# Fitting an antibody to a HicB-like antitoxin

How can one antibody cover hydrocarbon and charge on the same surface? This site mixes aromatic and aliphatic side chains with glutamates and strand backbone. Burying the nonpolar groups is usually rewarding, while burying a polar group costs energy unless a partner replaces the water it loses.

The target is a protein from the Patescibacteria group containing a HicB-like antitoxin domain. The binder is an antibody Fv, with heavy and light variable domains. Nothing here is measured: every structure and outcome is a computed prediction.

Target sequence: MVKQLILTTKIWKEGRWFVAYSPEFEVASQGKTKEEAEKNLKIAINLFLETAKKKGTLLQILKESGFIKEKNDWLMPSIIIFPFEVKV

Starting antibody: VH: DVQLQQSGAELVRPGASVKLSCKASGYTFTSPKMHWVKQTPVHGLEWIGAIDLDSGNSAYSQKFKGKATKTADKSSSTAYMELRSLTSEDSAVYYCTIFAVSYFGLGYWGQGTLVTVSS VL: DIVMTQSPKSMSMSVGERVTLSCKASENVLNLVSWYQQKPEQSPKLLIYGASNRATGVPDRFTGSGSATDFTLTLSSVQAEDLADYYCGQVLSYPRTFGAGTKLELK

Here is the predicted structure of the unmutated complex.
Amino acid sequence: MVKQLILTTKIWKEGRWFVAYSPEFEVASQGKTKEEAEKNLKIAINLFLETAKKKGTLLQILKESGFIKEKNDWLMPSIIIFPFEVKV
Amino acid sequence: DVQLQQSGAELVRPGASVKLSCKASGYTFTSPKMHWVKQTPVHGLEWIGAIDLDSGNSAYSQKFKGKATKTADKSSSTAYMELRSLTSEDSAVYYCTIFAVSYFGLGYWGQGTLVTVSS
Amino acid sequence: DIVMTQSPKSMSMSVGERVTLSCKASENVLNLVSWYQQKPEQSPKLLIYGASNRATGVPDRFTGSGSATDFTLTLSSVQAEDLADYYCGQVLSYPRTFGAGTKLELK
Repeated sequence: MVKQLILTTKIWKEGRWFVAYSPEFEVASQGKTKEEAEKNLKIAINLFLETAKKKGTLLQILKESGFIKEKNDWLMPSIIIFPFEVKV
Repeated sequence: DVQLQQSGAELVRPGASVKLSCKASGYTFTSPKMHWVKQTPVHGLEWIGAIDLDSGNSAYSQKFKGKATKTADKSSSTAYMELRSLTSEDSAVYYCTIFAVSYFGLGYWGQGTLVTVSS
Repeated sequence: DIVMTQSPKSMSMSVGERVTLSCKASENVLNLVSWYQQKPEQSPKLLIYGASNRATGVPDRFTGSGSATDFTLTLSSVQAEDLADYYCGQVLSYPRTFGAGTKLELK
């Protein structure tokens, strides 16, 4: 049984809009504020997961997205973030 | 921009297999999943599945599970799709496509590969 | 699977006429709908994303609208080069699904 997932979220501004993106499921959203874009992304992801649960495909989709099951928890794919200096 | 170059048209016999390729070039700024879409006059556009070019993980539409196998060559940024046990129903144009983050959807499409299955 | 139902199947129009294409989703897809134009022997070209946003280079005569389950694509003044098939698709859920298309013909 899946209780909680850790997902990555990238949020940035394009023009007047903030865009929020979840690469694991390739779902995007927008909002006039950072908070609104994040809220809309959570709504979209929840609906994505609810649909997968209803179809009985949730566990298959998690495997196909690279999550690994460990002790009844799902681990997200590894992500590395490091600073990179650029002279401009 | 991303460019997707697909392999050339295929004329094959029923029962055979075919392996299609799609090479991505240009800038890719997200976890690169290559999607495959089948097009026929009867059924229109049908999503077959996707493969992550970095990890090799793949997803399939239920209809194409067992028909299509996807693989990837990370070093050449090339995705492959093998269709097996071909029948006339597999005659179609097959597209590869990539999710475009700025467009919230499948925004980059290859030119398509025509597969013709004939006796 | 989320079914995308397009109507009409085809229509014939004169240059300059206004046309509206319909796309209905069997389940709530929020605004995560794309519209594609496909000319003969070409790949699909993204016209509209997020239900109402035009992709780069798409003329102002194309307008998308709708949310949740009901979506429309409107051409305010059809041009000769708009002869094509038009598809909607949802990008909320797996599998990604598309409508059967609407064929736009010019008289």

Residues are numbered sequentially along each chain, with no antibody numbering scheme. Each candidate is built from, and compared with, the best design so far, called the working design.

## 1. Light S93Y

Light S93, in CDR-L3, only grazes target F48 and T51. With tyrosine in its place, predicted binding is stronger. The ring lies against target L47, F48 and T51, probably burying a largely nonpolar stretch of helix that serine is too short to cover. This candidate becomes the working design.

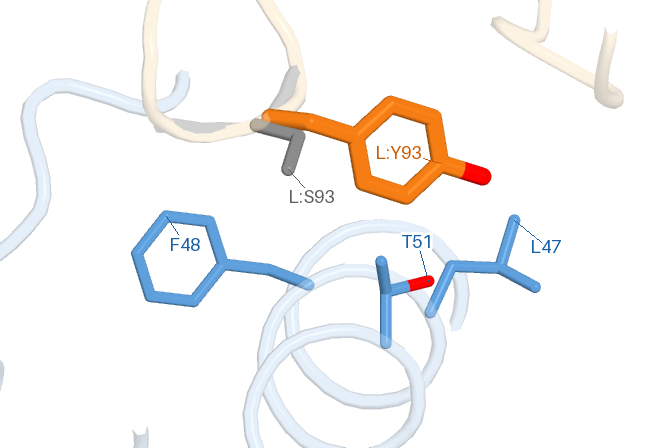
Light S93Y beside target L47, F48 and T51, with the old side chain gray, the new one orange and target residues blue. Throughout, dashed lines are the polar contacts of just the one model drawn; the text follows the consensus of the predictions, so the two can differ.

## 2. Heavy K33R

Heavy K33, in CDR-H1, hydrogen-bonds to the backbone of target E24 and rests against target E26. Arginine ranks about level with it. It keeps those contacts and adds a hydrogen bond to the target P23 backbone and a salt bridge with E26. Either positive side chain seems to suit this acidic spot, and the working design keeps lysine.

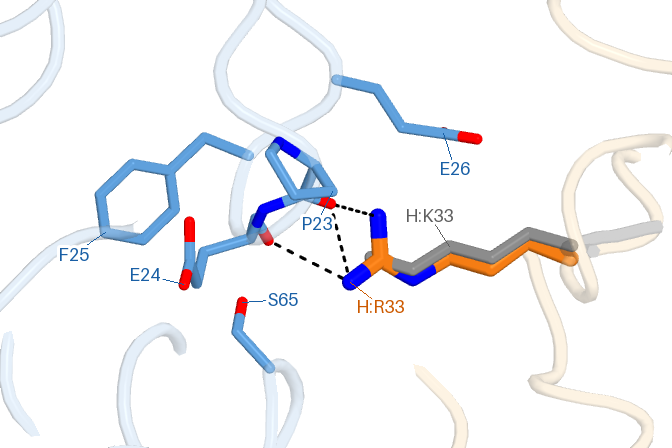
Heavy K33R with target P23, E24, F25, E26 and S65.

## 3. Heavy F99Y + F104M

Both positions lie in CDR-H3. Heavy F99 touches target Y21 and E26, while heavy F104 covers target V19, A28, S29 and Q30. The pair of mutations is computed to be favorable, and both are carried forward.

Heavy Y99 retains the ring's contacts and hydrogen-bonds to the backbone of target E26 and A28. Heavy M104 gives up V19 but stays on A28, S29 and Q30, and light N53 gains a hydrogen bond to target Q30. The new polar contacts could help, as could a flexible methionine settling along the strand, but this comparison cannot separate them.

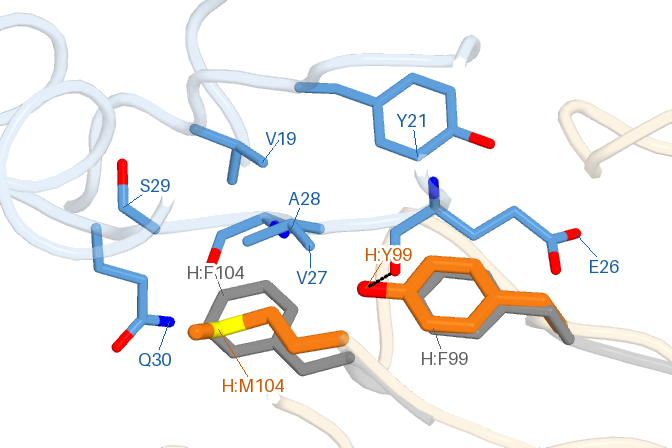
Heavy F99Y + F104M with target V19, Y21 and E26 through Q30.

## 4. Heavy Y99V

Heavy Y99 lies against target Y21 and E26 and bonds to the strand backbone. The valine candidate is less likely to bind, by the model. Only the contact with E26 survives, suggesting that a short, branched side chain cannot fill the space the ring occupies. Tyrosine stays.

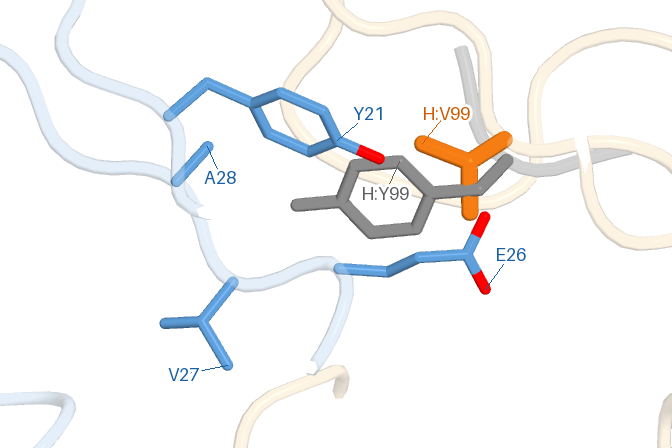
Heavy Y99V with target Y21, E26, V27 and A28.

## 5. Heavy S58T + light Y94E

Heavy S58, in CDR-H2, brushes target E64. Light Y94, in CDR-L3, leans on target F48 and makes a backbone hydrogen bond to target K55. Together the mutations leave predicted binding essentially unchanged, and neither is kept.

Heavy T58 remains marginal. Light E94 preserves the tyrosine's contacts and reaches target I61, but brings its negative charge near target E64. Heavy K33 also loses its bond to the target E24 backbone. Gains and losses may cancel.

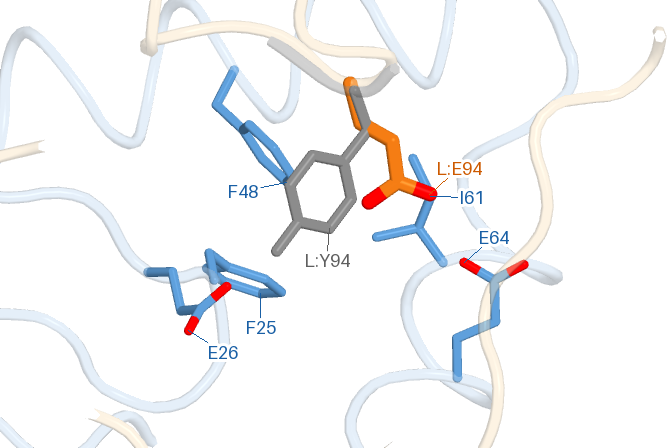
Light Y94E with target F25, E26, F48, I61 and E64.

## 6. Heavy Y99F

This mutation removes the hydroxyl from heavy Y99, the residue that bonds to the backbone of target E26 and A28. It is predicted to be harmless, with no gain either, so tyrosine remains.

Phenylalanine loses the hydrogen bonds but still meets target Y21 and E26. The ring therefore seems to matter more than the hydroxyl, which points to heavy F104M as the likelier source of the gain in candidate 3.

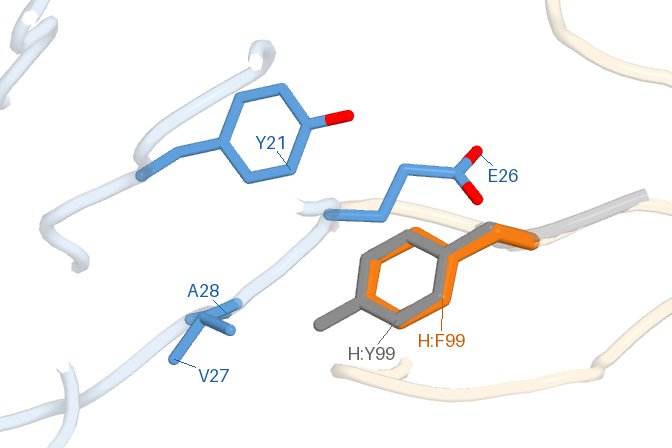
Heavy Y99F with target Y21, E26, V27 and A28.

## 7. Heavy V101P

Heavy V101, in CDR-H3, sits against the aromatic target residues W12 and Y21. Proline here is predicted to be helpful and joins the working design.

It touches the same residues, while the surrounding interface shifts. Heavy Y99 gains packing on target A28, light N28 on target L47, and light Y94 bonds to the target F25 backbone. Light R96 loses its bond to that backbone, and target K55 loses its salt bridge with light D1 and its hydrogen bond with light Y94. These trades give no clear explanation. Proline stacks well on aromatic rings and restricts the backbone, so it may hold the loop in a suitable shape.

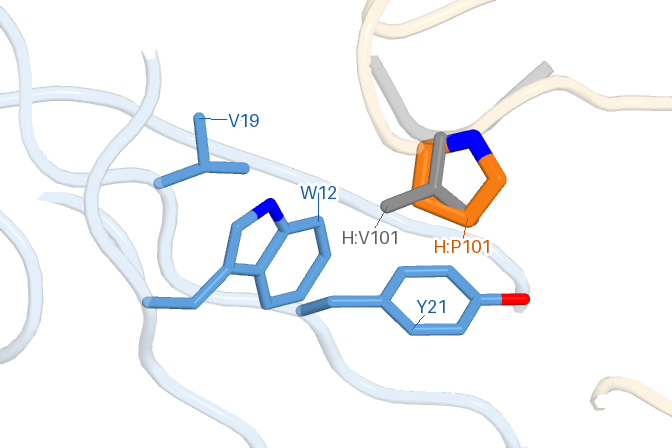
Heavy V101P with target W12, V19 and Y21.

## 8. Heavy S102N

Heavy S102, next along the loop, hydrogen-bonds to target E14. Asparagine makes little difference to predicted binding. It rests against E14 without the hydrogen bond, while heavy Q62 gains one to target Q60. The serine's bond appears dispensable or offset, and the mutation is left behind.

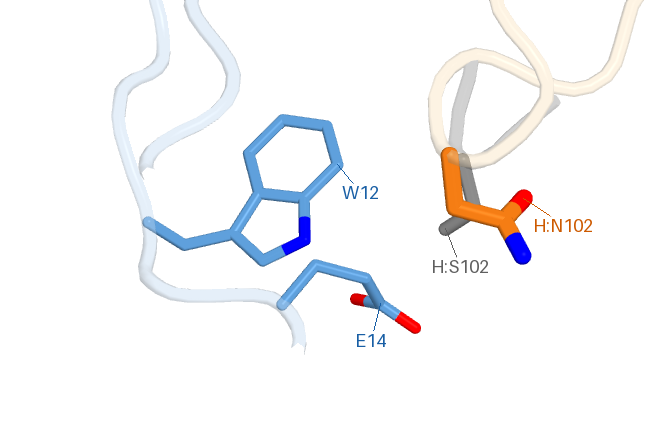
Heavy S102N with target W12 and E14.

## 9. Heavy K33L

Heavy K33 places a positive charge by target E24 and E26, bonding to the backbone of the former. With leucine, predicted binding is far weaker. The new side chain still touches E26 but offers neither a charge nor a hydrogen-bond donor. Since arginine is tolerated, the likely problem is covering an acidic patch with plain hydrocarbon. Lysine stays.

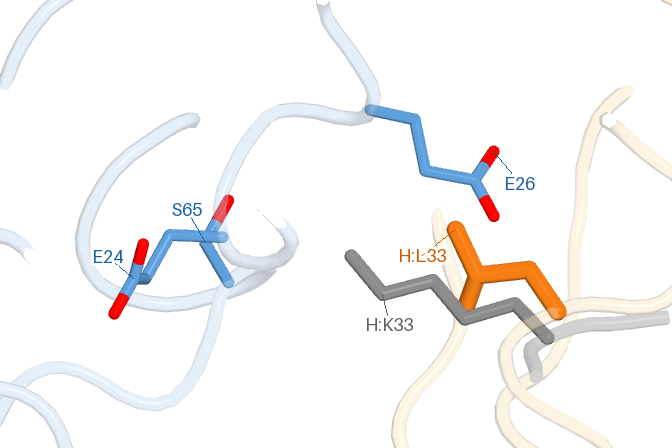
Heavy K33L with target E24, E26 and S65.

## 10. Heavy A59G

The methyl group of heavy A59, in CDR-H2, meets target E64. Without it, the candidate ranks about the same. Glycine hardly reaches E64, so this small contact probably contributes little. The working design retains alanine.

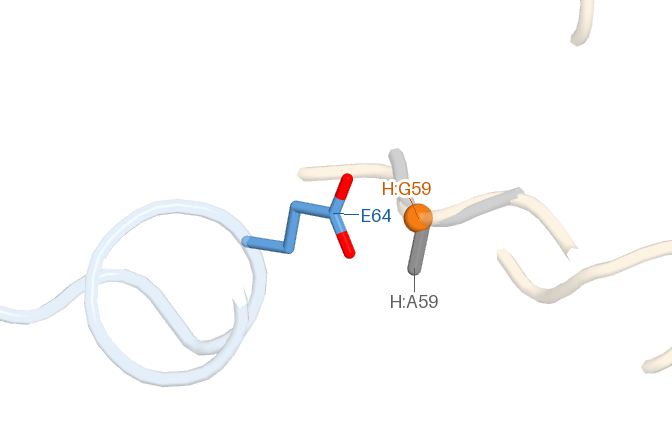
Heavy A59G with target E64.

## 11. Heavy K33R + M34I

Heavy K33 contacts target E24 and E26, whereas its neighbor heavy M34 has no lasting contact with the target. The model finds this candidate about as likely to bind as the working design, and it is set aside.

Arginine forms a salt bridge with E26, this time without the backbone hydrogen bonds, and isoleucine stays off the interface. Positive charge at heavy 33 may count for more than any particular bond.

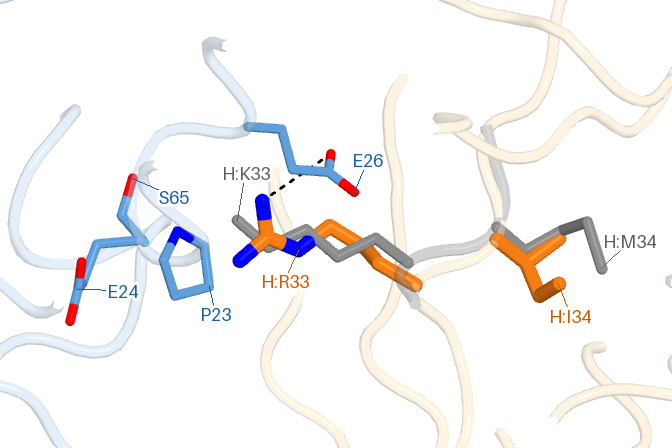
Heavy K33R + M34I with target P23, E24, E26 and S65.

## 12. Heavy F29E

Heavy F29, in CDR-H1, makes no consistent contact with the target. Glutamate is computed to be neutral and is not adopted.

It does form a salt bridge with target K10 and touch target Y21, and light E27 pairs with target K55. These additions fail to explain the flat result. Exposed salt bridges often yield little, because both charges already interact well with water.

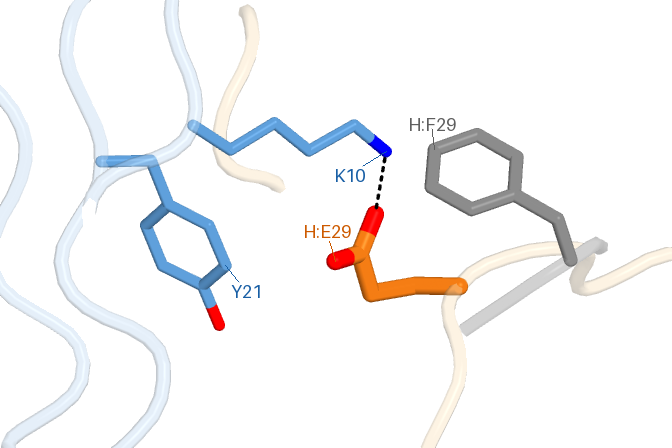
Heavy F29E with target K10 and Y21.

## 13. Heavy Y99N

In the working design, heavy Y99 now spans target Y21, E26, V27 and A28 and bonds to the A28 backbone. The asparagine candidate ranks far lower and is discarded.

Heavy N99 makes only a hydrogen bond to target E26. Heavy P101 leaves target W12 and Y21, heavy Y103 takes its place, heavy A59 loses target E64, and light D1 regains target K55. As with valine, the missing ring is the likely cause, and here its loss seems to unsettle the loop too.

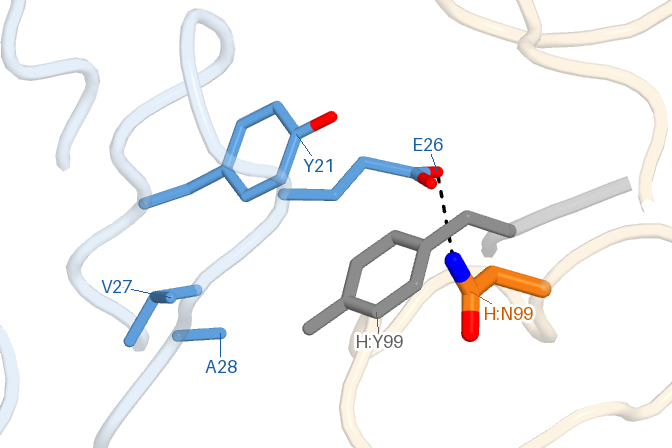
Heavy Y99N with target Y21, E26, V27 and A28.

## 14. Heavy K33R + light V91N

Heavy K33 bonds to the target E24 backbone and lies against target E26, which light V91 in CDR-L3 only skims. Predicted binding holds roughly steady, so neither mutation is retained.

Arginine bonds to the backbone of target P23 and E24 and salt-bridges E26. Light N91 remains peripheral, while light Y94 gains a hydrogen bond to E26. That glutamate, already bonded to heavy H35, may have little use for more partners.

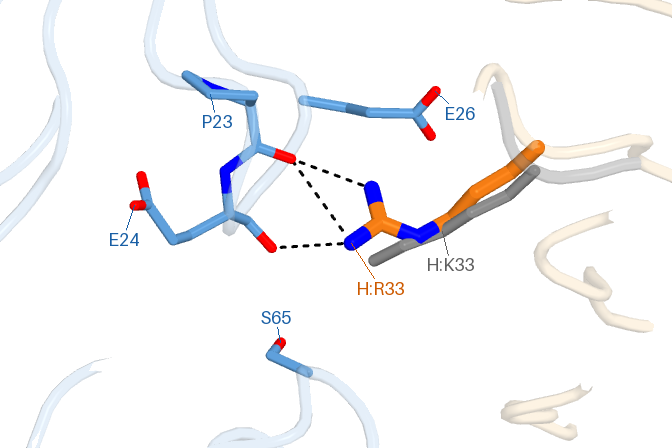
Heavy K33R with target P23, E24, E26 and S65.

## 15. Light Y93Q

Light Y93 covers target L47, F48 and T51. Glutamine ranks no higher or lower to speak of, and tyrosine stays. The new side chain gives up L47, keeps F48 and T51, and hydrogen-bonds to T51. Alongside the serine result, this suggests that reaching the helix matters more than being aromatic.

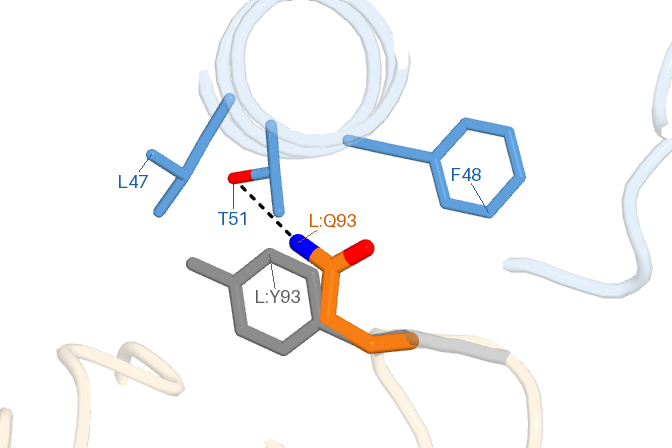
Light Y93Q with target L47, F48 and T51.

## The resulting design

The best design overall is candidate 7, carrying light S93Y and heavy F99Y + V101P + F104M. It ranks far higher than the starting antibody, and its interface is predicted with confidence.

Final antibody: VH: DVQLQQSGAELVRPGASVKLSCKASGYTFTSPKMHWVKQTPVHGLEWIGAIDLDSGNSAYSQKFKGKATKTADKSSSTAYMELRSLTSEDSAVYYCTIYAPSYMGLGYWGQGTLVTVSS VL: DIVMTQSPKSMSMSVGERVTLSCKASENVLNLVSWYQQKPEQSPKLLIYGASNRATGVPDRFTGSGSATDFTLTLSSVQAEDLADYYCGQVLYYPRTFGAGTKLELK

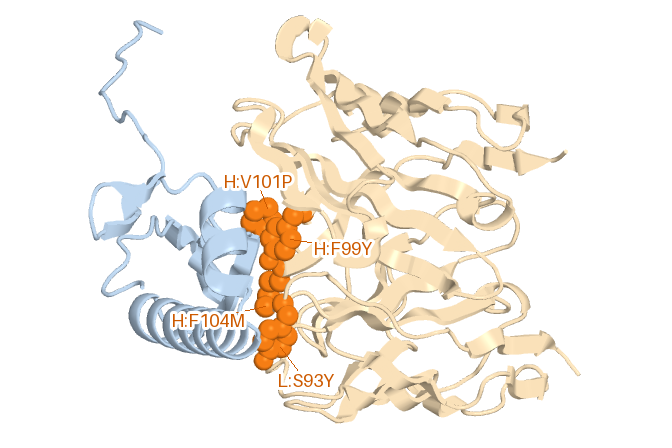
The whole final complex, with the target pale blue, the antibody pale orange and side chains that differ from the start as orange spheres.

## What this target wants

On the target's strands, the predictions favor an aromatic ring at heavy 99, either tyrosine or phenylalanine, against target Y21 and E26. They also favor proline at heavy 101 against target W12 and Y21, and probably methionine at heavy 104 along target A28 to Q30.

Beside target E24 and E26, they favor lysine or arginine at heavy 33. Heavy H35 and light R96 also bond to E26 in the model, though neither is varied here.

On the helix, light 93 does best with enough length to reach target F48 and T51, as tyrosine and glutamine have. Light L30 and L92, also unvaried, cover the neighboring surface around target A44 and L47.

The changes to avoid, by the model, are a small side chain in place of the ring at heavy 99 and hydrocarbon in place of the charge at heavy 33. Extra salt bridges and hydrogen bonds alone bring no clear predicted gain.